# Side-chain changes in a minibinder against an ArsR family regulator

The binder covered a mostly helical surface of an ArsR family transcriptional regulator from Nitrolancea hollandica. Its second and third helices lay across a stretch of leucine, valine, alanine and tyrosine side chains bordered by arginines, reaching back to the target's N-terminal region. All structures and binding effects here were predicted by computation, and none was measured.

Target sequence: MLADPLRMELIHQLSTESRTMRELVEATGQPPTRIRKHLSVLRQSGLVLMAQRDSETCYTLASPRVRDAYTVVRDLLLDRLTRYGALASVEEAADII

Starting binder: HYIMRIINEKIEEVAEFARENATIEGYGEILEMIEEVLDLSIEGREEGLGVSFSDLINVAERLFLIAVFVLNAIEAEEAEEAEKENN

Co-folded model of the target and the binder:
């Protein structure tokens, strides 16, 4: 089965700061059950950790290296998509992701 | 599609190379291999060769996992070298 885009979107949302389930629901527009399923996969893979923030559970990327790996791949992908689009803006290419 | 089979084989080649070469010195070559797979995948999509958007995201996720593995291995190597300097 091909990867669900939600997993990469969750990595994206967590790349800037830690987030609660509520914040992830708001950012992705996805139901908590779907988000929780993919977070479970990401946690089992060692990519995401649960932590406490002001007595509330939140999620964060496991390390700066996970964020760096995401940034490298995202930047390469966007750069190549922009080149192939010729006239497409960086903003337009980013919407594809 | 046939192009996705080639792409999948190349991803496995990157992973295999990374397992043996996830070092500070090997990092640059691993990045070049990752870039080549992304280029092929995007070309396959833009040229209508059977690479869907979902396929492209799957490729990106798999390459991301390889990059995570490589960066973790490099950090472990750096920590090991720091311990040798303290001995």
């Amino acid at each position: 089965m091909l990867a669900d885009p939600l997993r990469m979107e969750l990595i994206h949302q967590l790349s800037t700061e830690s987030r609660t389930m509520r914040e992830l629901v708001e950012a992705t527009g996805q139901p908590p059950t779907r988000i929780r399923k993919h977070l479970s996969v990401l946690r089992q893979s060692g990519l995401v950790l649960m932590a406490q923030r002001d007595s509330e559970t939140c999620y964060t990327l496991a390390s700066p290296r996970v964020r760096d790996a995401y940034t490298v791949v995202r930047d390469l992908l966007l750069d190549r998509l922009t080149r192939y689009g010729a006239l497409a803006s960086v903003e337009e290419a980013a919407d594809i992701i | 599609h046939y192009i996705m089979r080639i792409i999948n084989e190349k991803i496995e080649e990157v992973a295999e190379f990374a397992r043996e070469n996830a070092t500070i010195e090997g990092y640059g070559e691993i990045l070049e291999m990752i870039e080549e797979v992304l280029d092929l995948s995007i070309e396959g999509r833009e040229e209508g060769l059977g690479v869907s958007f979902s396929d492209l995201i799957n490729v990106a996720e798999r390459l991301f996992l390889i990059a995570v593995f490589v960066l973790n291995a490099i950090e472990a190597e750096e920590a090991e070298e720091a311990e040798k300097e303290n001995n």

Each step was compared with the parent sequence, meaning the best design up to that point.

## 1. L49Q

Binder L49 sat in a loop without any lasting target contact. The predicted effect of L49Q was to strengthen binding, and the change was kept. Q49 made no lasting contact either, so the interface did not explain the gain; a polar side chain may simply suit this loop.

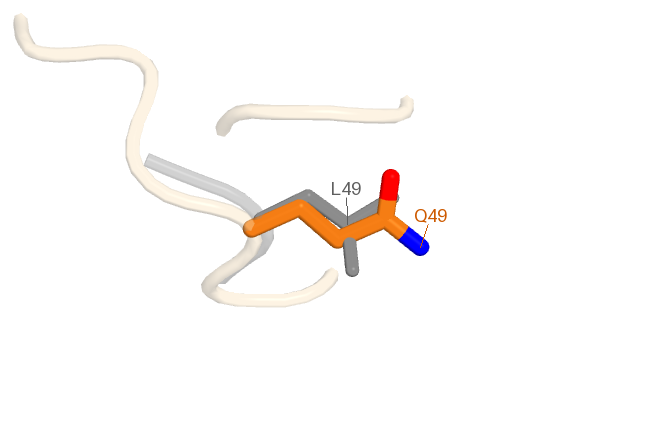
L49Q, with no target residue near enough to draw; close-ups show old side chains in gray, new ones in orange and target residues in blue. Each close-up shows one of several predicted models, with close polar atoms joined by dashes; a bond that most other predictions lack is treated as absent in the text.

## 2. F53K and E78L

In binder helix 3, F53 rested against target I96, while E78 had no steady partner. Together, the changes greatly weakened predicted binding and were dropped. K53 lay against target E92, and L78 stayed unengaged. Binder E46 gained target A86, but binder I57 lost target M8 and binder F64 lost target L47. Poorer hydrophobic packing may have mattered, though this pair could not show which change was responsible.

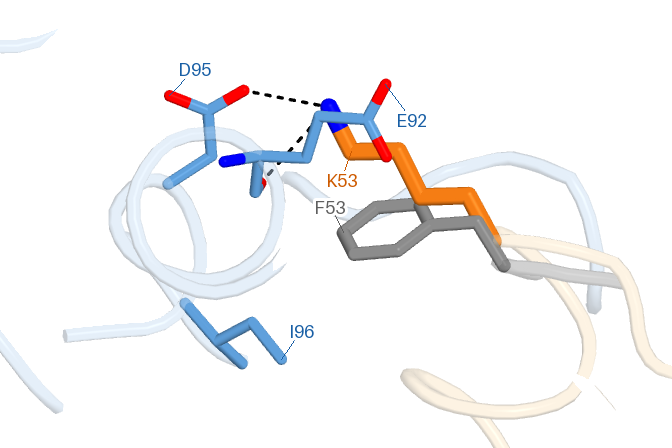
F53K with target E92, D95 and I96.

## 3. E35I and F64H

Binder E35, in helix 2, touched target L76 and formed a salt bridge with target R80. Binder F64, in helix 3, nestled among target M8, I11, L47, V66, A69 and Y70. The complex bearing both changes was predicted to be far looser than the parent's, so neither was kept. No reliable binding arrangement emerged. Losing the charge pair or putting polar histidine into a hydrophobic pocket could each have been the cause.

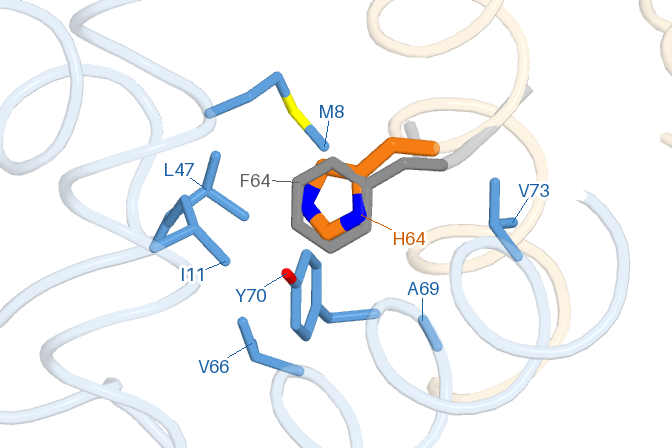
F64H, laid onto the parent's pose, with target M8, I11, L47, V66, A69, Y70 and V73.

## 4. S54V

Binder S54, early in helix 3, had no consistent target contact. S54V strengthened binding in the model and joined the parent sequence. V54 just grazed target A3. A small nonpolar side chain plausibly suited that alanine, although so light a contact was only a partial explanation.

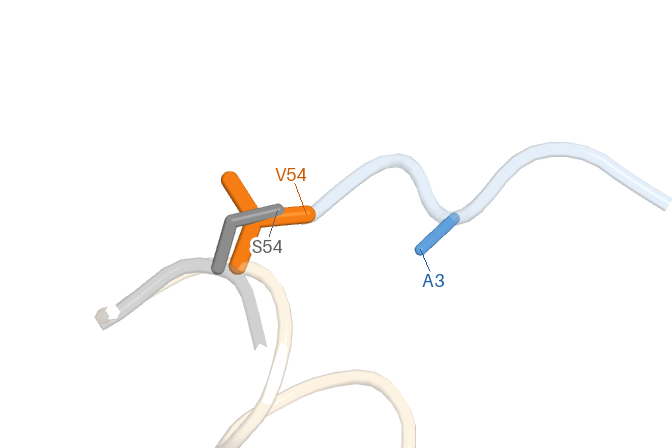
S54V with target A3.

## 5. L71W

Binder L71, in helix 3, lay against target R65, D68 and A69. With L71W in place, predicted binding was much weaker, and leucine stayed. The variant could not be placed reliably on the target, suggesting that this site depended on a side-chain shape the bulky indole did not match.

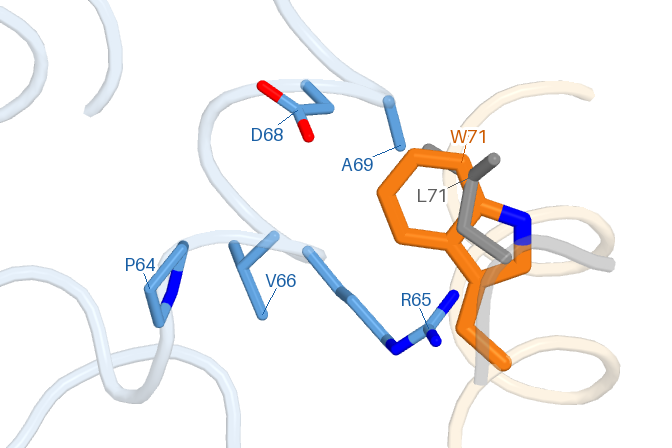
L71W with target P64, R65, V66, D68 and A69.

## 6. K10E

Binder K10, in helix 1, made no steady contact with the target. The computed effect of K10E was to weaken binding greatly, and it was discarded. E10 also found no partner, so contacts offered no explanation. Reversing a charge in an already glutamate-rich helix may have unsettled the binder itself.

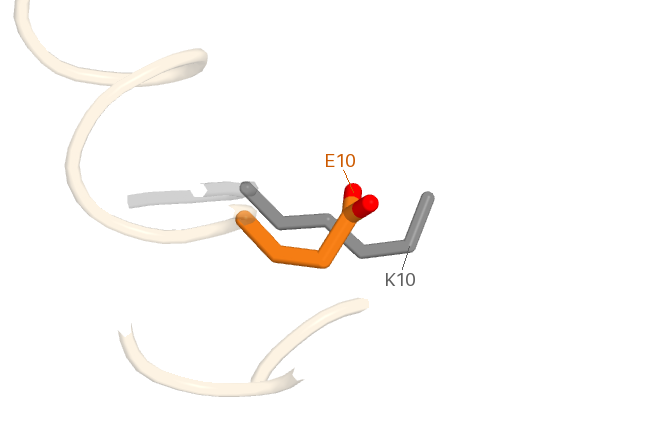
K10E, with no target residue near enough to draw.

## 7. L38N and E61F

Binder L38, in helix 2, met target L76 and L77. Binder E61, in helix 3, paired with target R7 and touched target M8. The two changes sharply weakened predicted binding and were set aside. The model found no dependable pose. A hydrophobic contact and a salt bridge had been given up together, and either could have mattered.

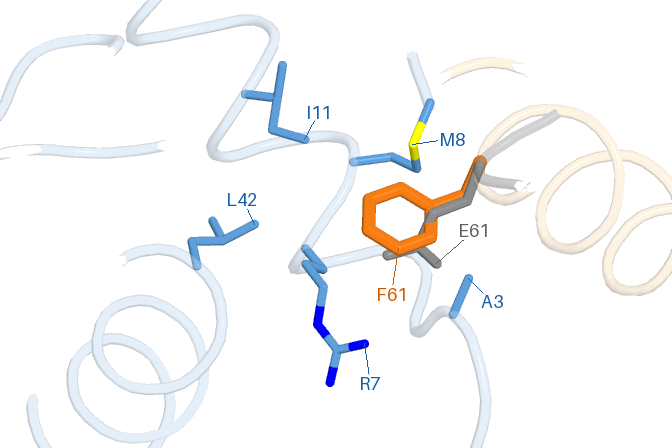
E61F with target A3, R7, M8, I11 and L42.

## 8. E35T and A67Q

Binder E35 contacted target L76 and R80, and binder A67, in helix 3, faced target A69. The resulting complex was expected to be far looser, so the parent sequence stood. Its geometry was uncertain. Threonine could not keep the salt bridge, and glutamine brought a polar group to a nonpolar patch, but their effects could not be separated.

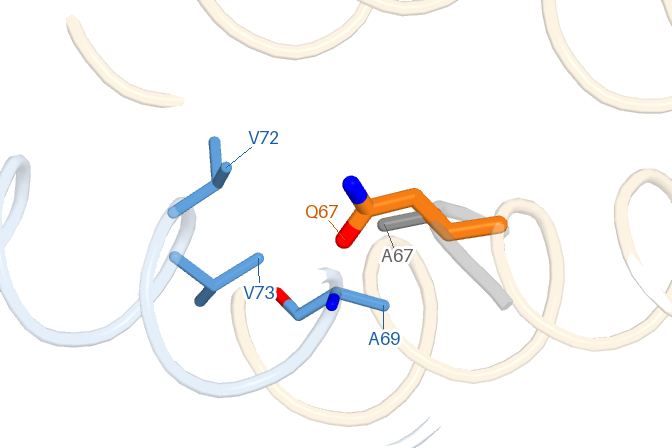
A67Q with target A69, V72 and V73.

## 9. F53K

Binder F53 now touched target P5 and I96. Alone, F53K left predicted binding about as it was and was not adopted. K53 lay against target E92; binder E47 gained a hydrogen bond to target Y84, while binder D39 lost its packing against target R80. These exchanges may have balanced. The result pointed to E78L, or the combination, in step 2, although the parent had since acquired V54.

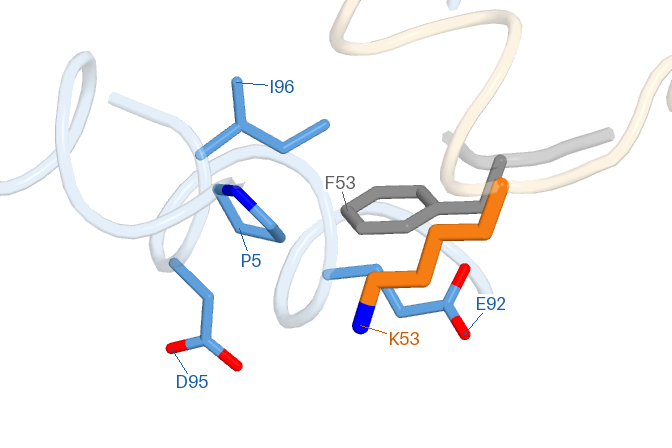
F53K with target P5, E92, D95 and I96.

## 10. V54F and F64I

Binder V54 brushed target A3, and binder F64 occupied its hydrophobic pocket. With both changes in place, predicted binding was weaker, and neither was retained. F54 reached target P5. I64 kept target M8, A69 and Y70 and added V73, but lost I11, L47 and V66. Binder I57 also lost target P5, and binder V68 lost target A69. Isoleucine may have underfilled the pocket, or F54 may have displaced I57.

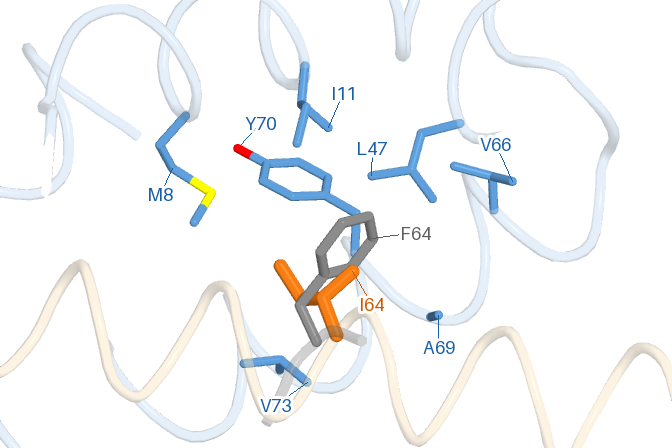
F64I with target M8, I11, L47, V66, A69, Y70 and V73.

## 11. L71I

Binder L71 still sat against target R65, D68 and A69. The predicted effect of L71I was a large loss of binding strength, so it was rejected. As with tryptophan, no trustworthy pose appeared. Isoleucine matches leucine in size but branches nearer the backbone, which suggested that hydrophobicity without the leucine shape was insufficient.

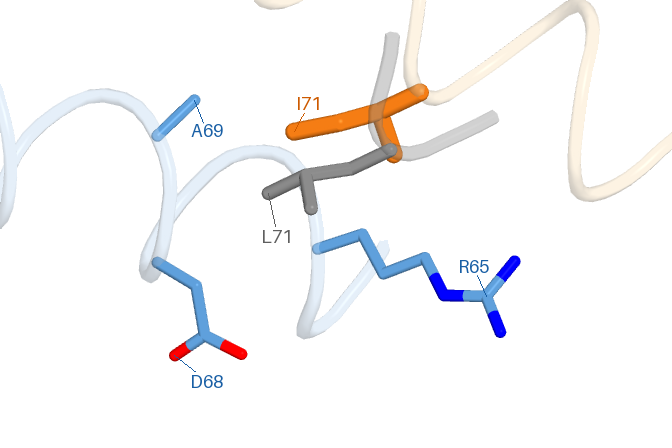
L71I with target R65, D68 and A69.

## 12. I34M and F53K

Binder I34, in helix 2, only skimmed target L76, while binder F53 touched target P5 and I96. The pair strengthened predicted binding, and both entered the parent sequence. M34 settled against target L76, and K53 against target E92. Binder E47 gained a hydrogen bond to target Y84 and binder L63 reached target V73, while binder D39 and I42 lost packing against target R80 and L77, respectively. Since F53K alone had been neutral on the same parent, the gain probably came from adding methionine, whose flexible chain could better reach the leucine.

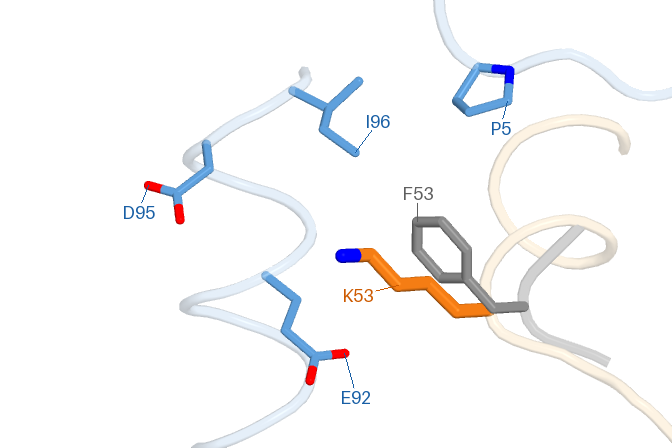
F53K with target P5, E92, D95 and I96.

## 13. E75A

Binder E75, late in helix 3, leaned on target R65. The complex bearing E75A was predicted to be no different in strength, and the parent was retained. A75 made only faint contact with that arginine, suggesting that the glutamate had contributed little.

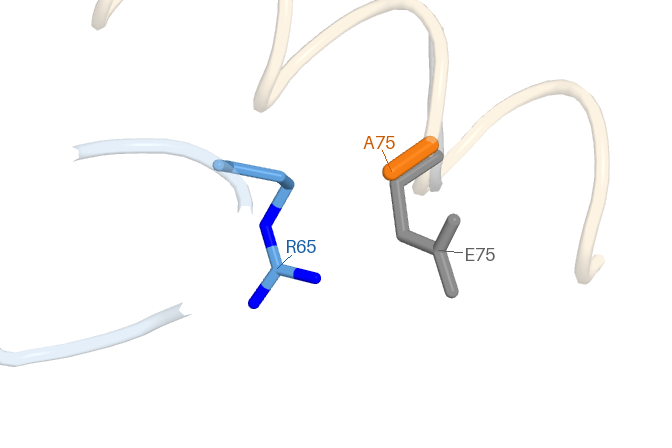
E75A with target R65.

## 14. L38N

Binder L38 lay among target L76, L77 and R80. L38N alone greatly weakened binding in the model and was dropped. N38 still touched target L76 and hydrogen-bonded to its backbone, but lost L77 and R80. Binder D39 regained packing against target R80, whereas binder M34 lost target L76 and binder E46 lost target Y84 and S89. The new bond apparently could not replace hydrophobic packing. L38N could thus have accounted for step 7, leaving the effect of E61F unknown.

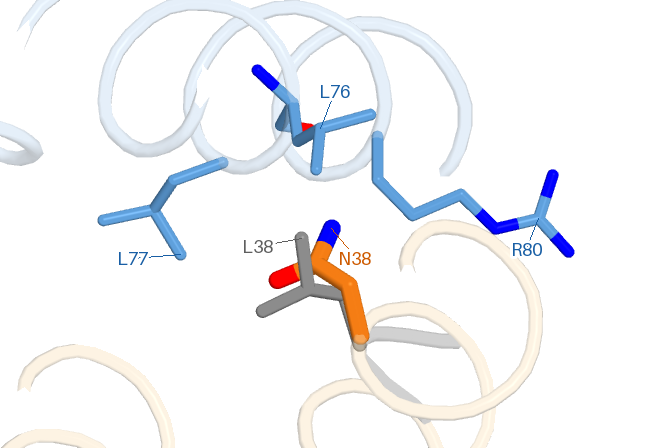
L38N with target L76, L77 and R80.

## 15. E43Q

Binder E43, in helix 2, rested on target Y84. With E43Q in place, predicted binding was about the same, and E43 stayed. Q43 kept the contact, which probably depended on side-chain shape more than charge.

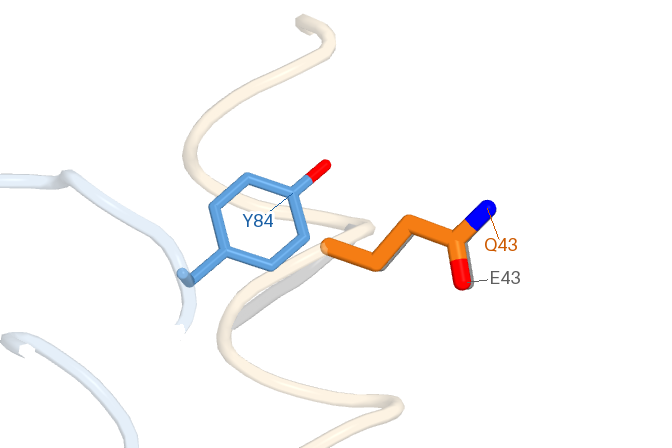
E43Q with target Y84.

## 16. N72D

Binder N72, in helix 3, hydrogen-bonded to target R65. N72D was predicted to make binding neither stronger nor weaker, so it was not kept. D72 formed a salt bridge with the same arginine. The cost of stripping water from the charges may have offset their attraction.

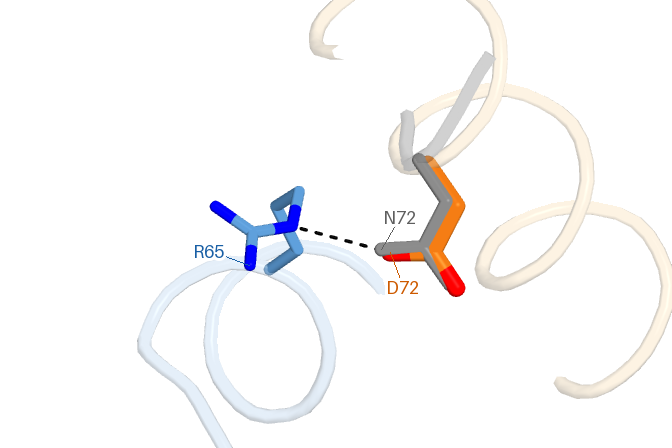
N72D with target R65.

## 17. E47N

Binder E47, in helix 2, hydrogen-bonded to target Y84. E47N left predicted binding essentially unchanged and was not carried forward. N47 preserved the bond, so a neutral polar group seemed to serve equally well.

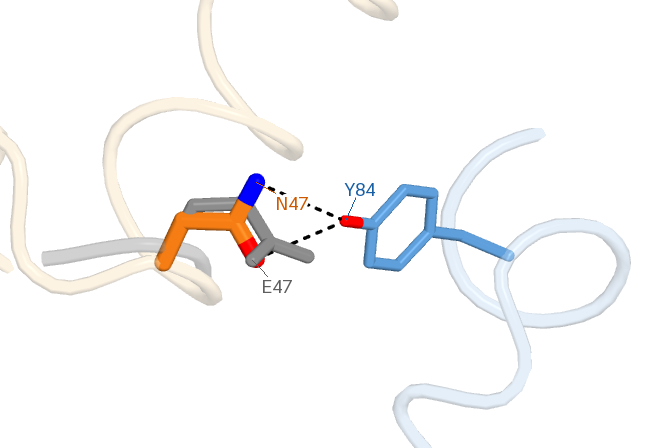
E47N with target Y84.

## 18. A67L

Binder A67 faced target A69. The complex bearing A67L was expected to be about as tight as the parent's, and alanine remained. L67 kept target A69 and added V72, but binder M34 lost target L76 and binder L63 lost target V73. The larger side chain seemed to redistribute packing without adding to it.

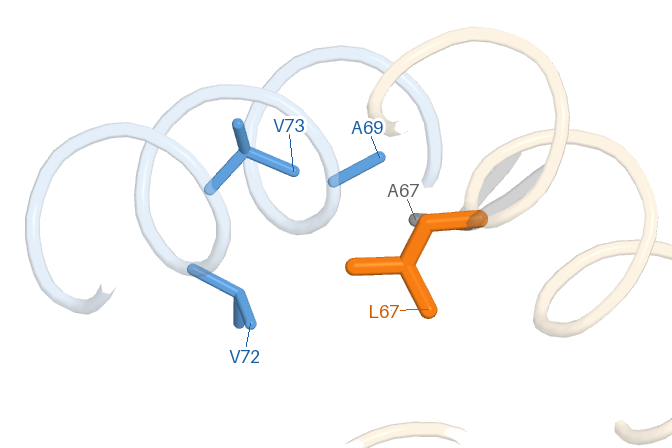
A67L with target A69, V72 and V73.

## The final design and the target's preferences

The best design came from step 12 and carried I34M, L49Q, F53K and S54V. It was predicted to bind much more strongly than the starting binder, with a confidently modelled interface.

Final binder: HYIMRIINEKIEEVAEFARENATIEGYGEILEMMEEVLDLSIEGREEGQGVSKVDLINVAERLFLIAVFVLNAIEAEEAEEAEKENN

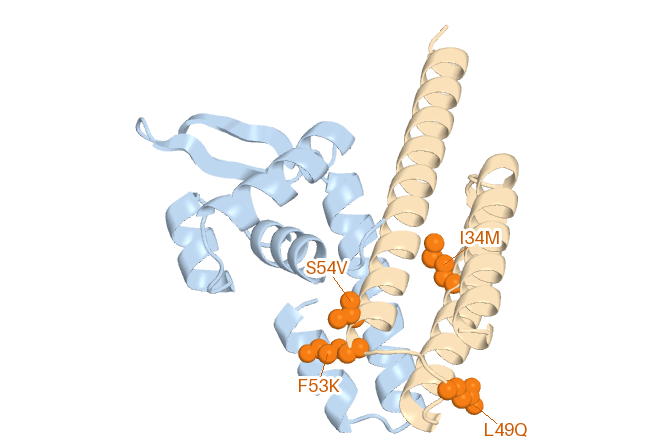
The final complex, with the target in pale blue, the binder in pale orange and side chains differing from the start as orange spheres.

The predictions favored well-fitted hydrophobic side chains at the heart of the interface. The clearest cases were binder L38 against target L76 and L77, and binder L71 against target R65, D68 and A69. Binder F64 filled the pocket around target M8, I11, L47, V66 and Y70, while binder E35 and E61 lay beside target R80 and R7. These three also looked worth keeping, although they were only replaced in paired changes.

Predicted gains came at the margins, with methionine at binder position 34, valine at 54 and glutamine in the loop at 49. Binder positions 43, 47 and 72 accepted either an acid or an amide, 53 accepted lysine, 67 leucine and 75 alanine. The predictions argued against polar asparagine at binder position 38, a bulkier or differently branched residue at 71, and charge reversal at 10, even though that position had no steady contact with the target.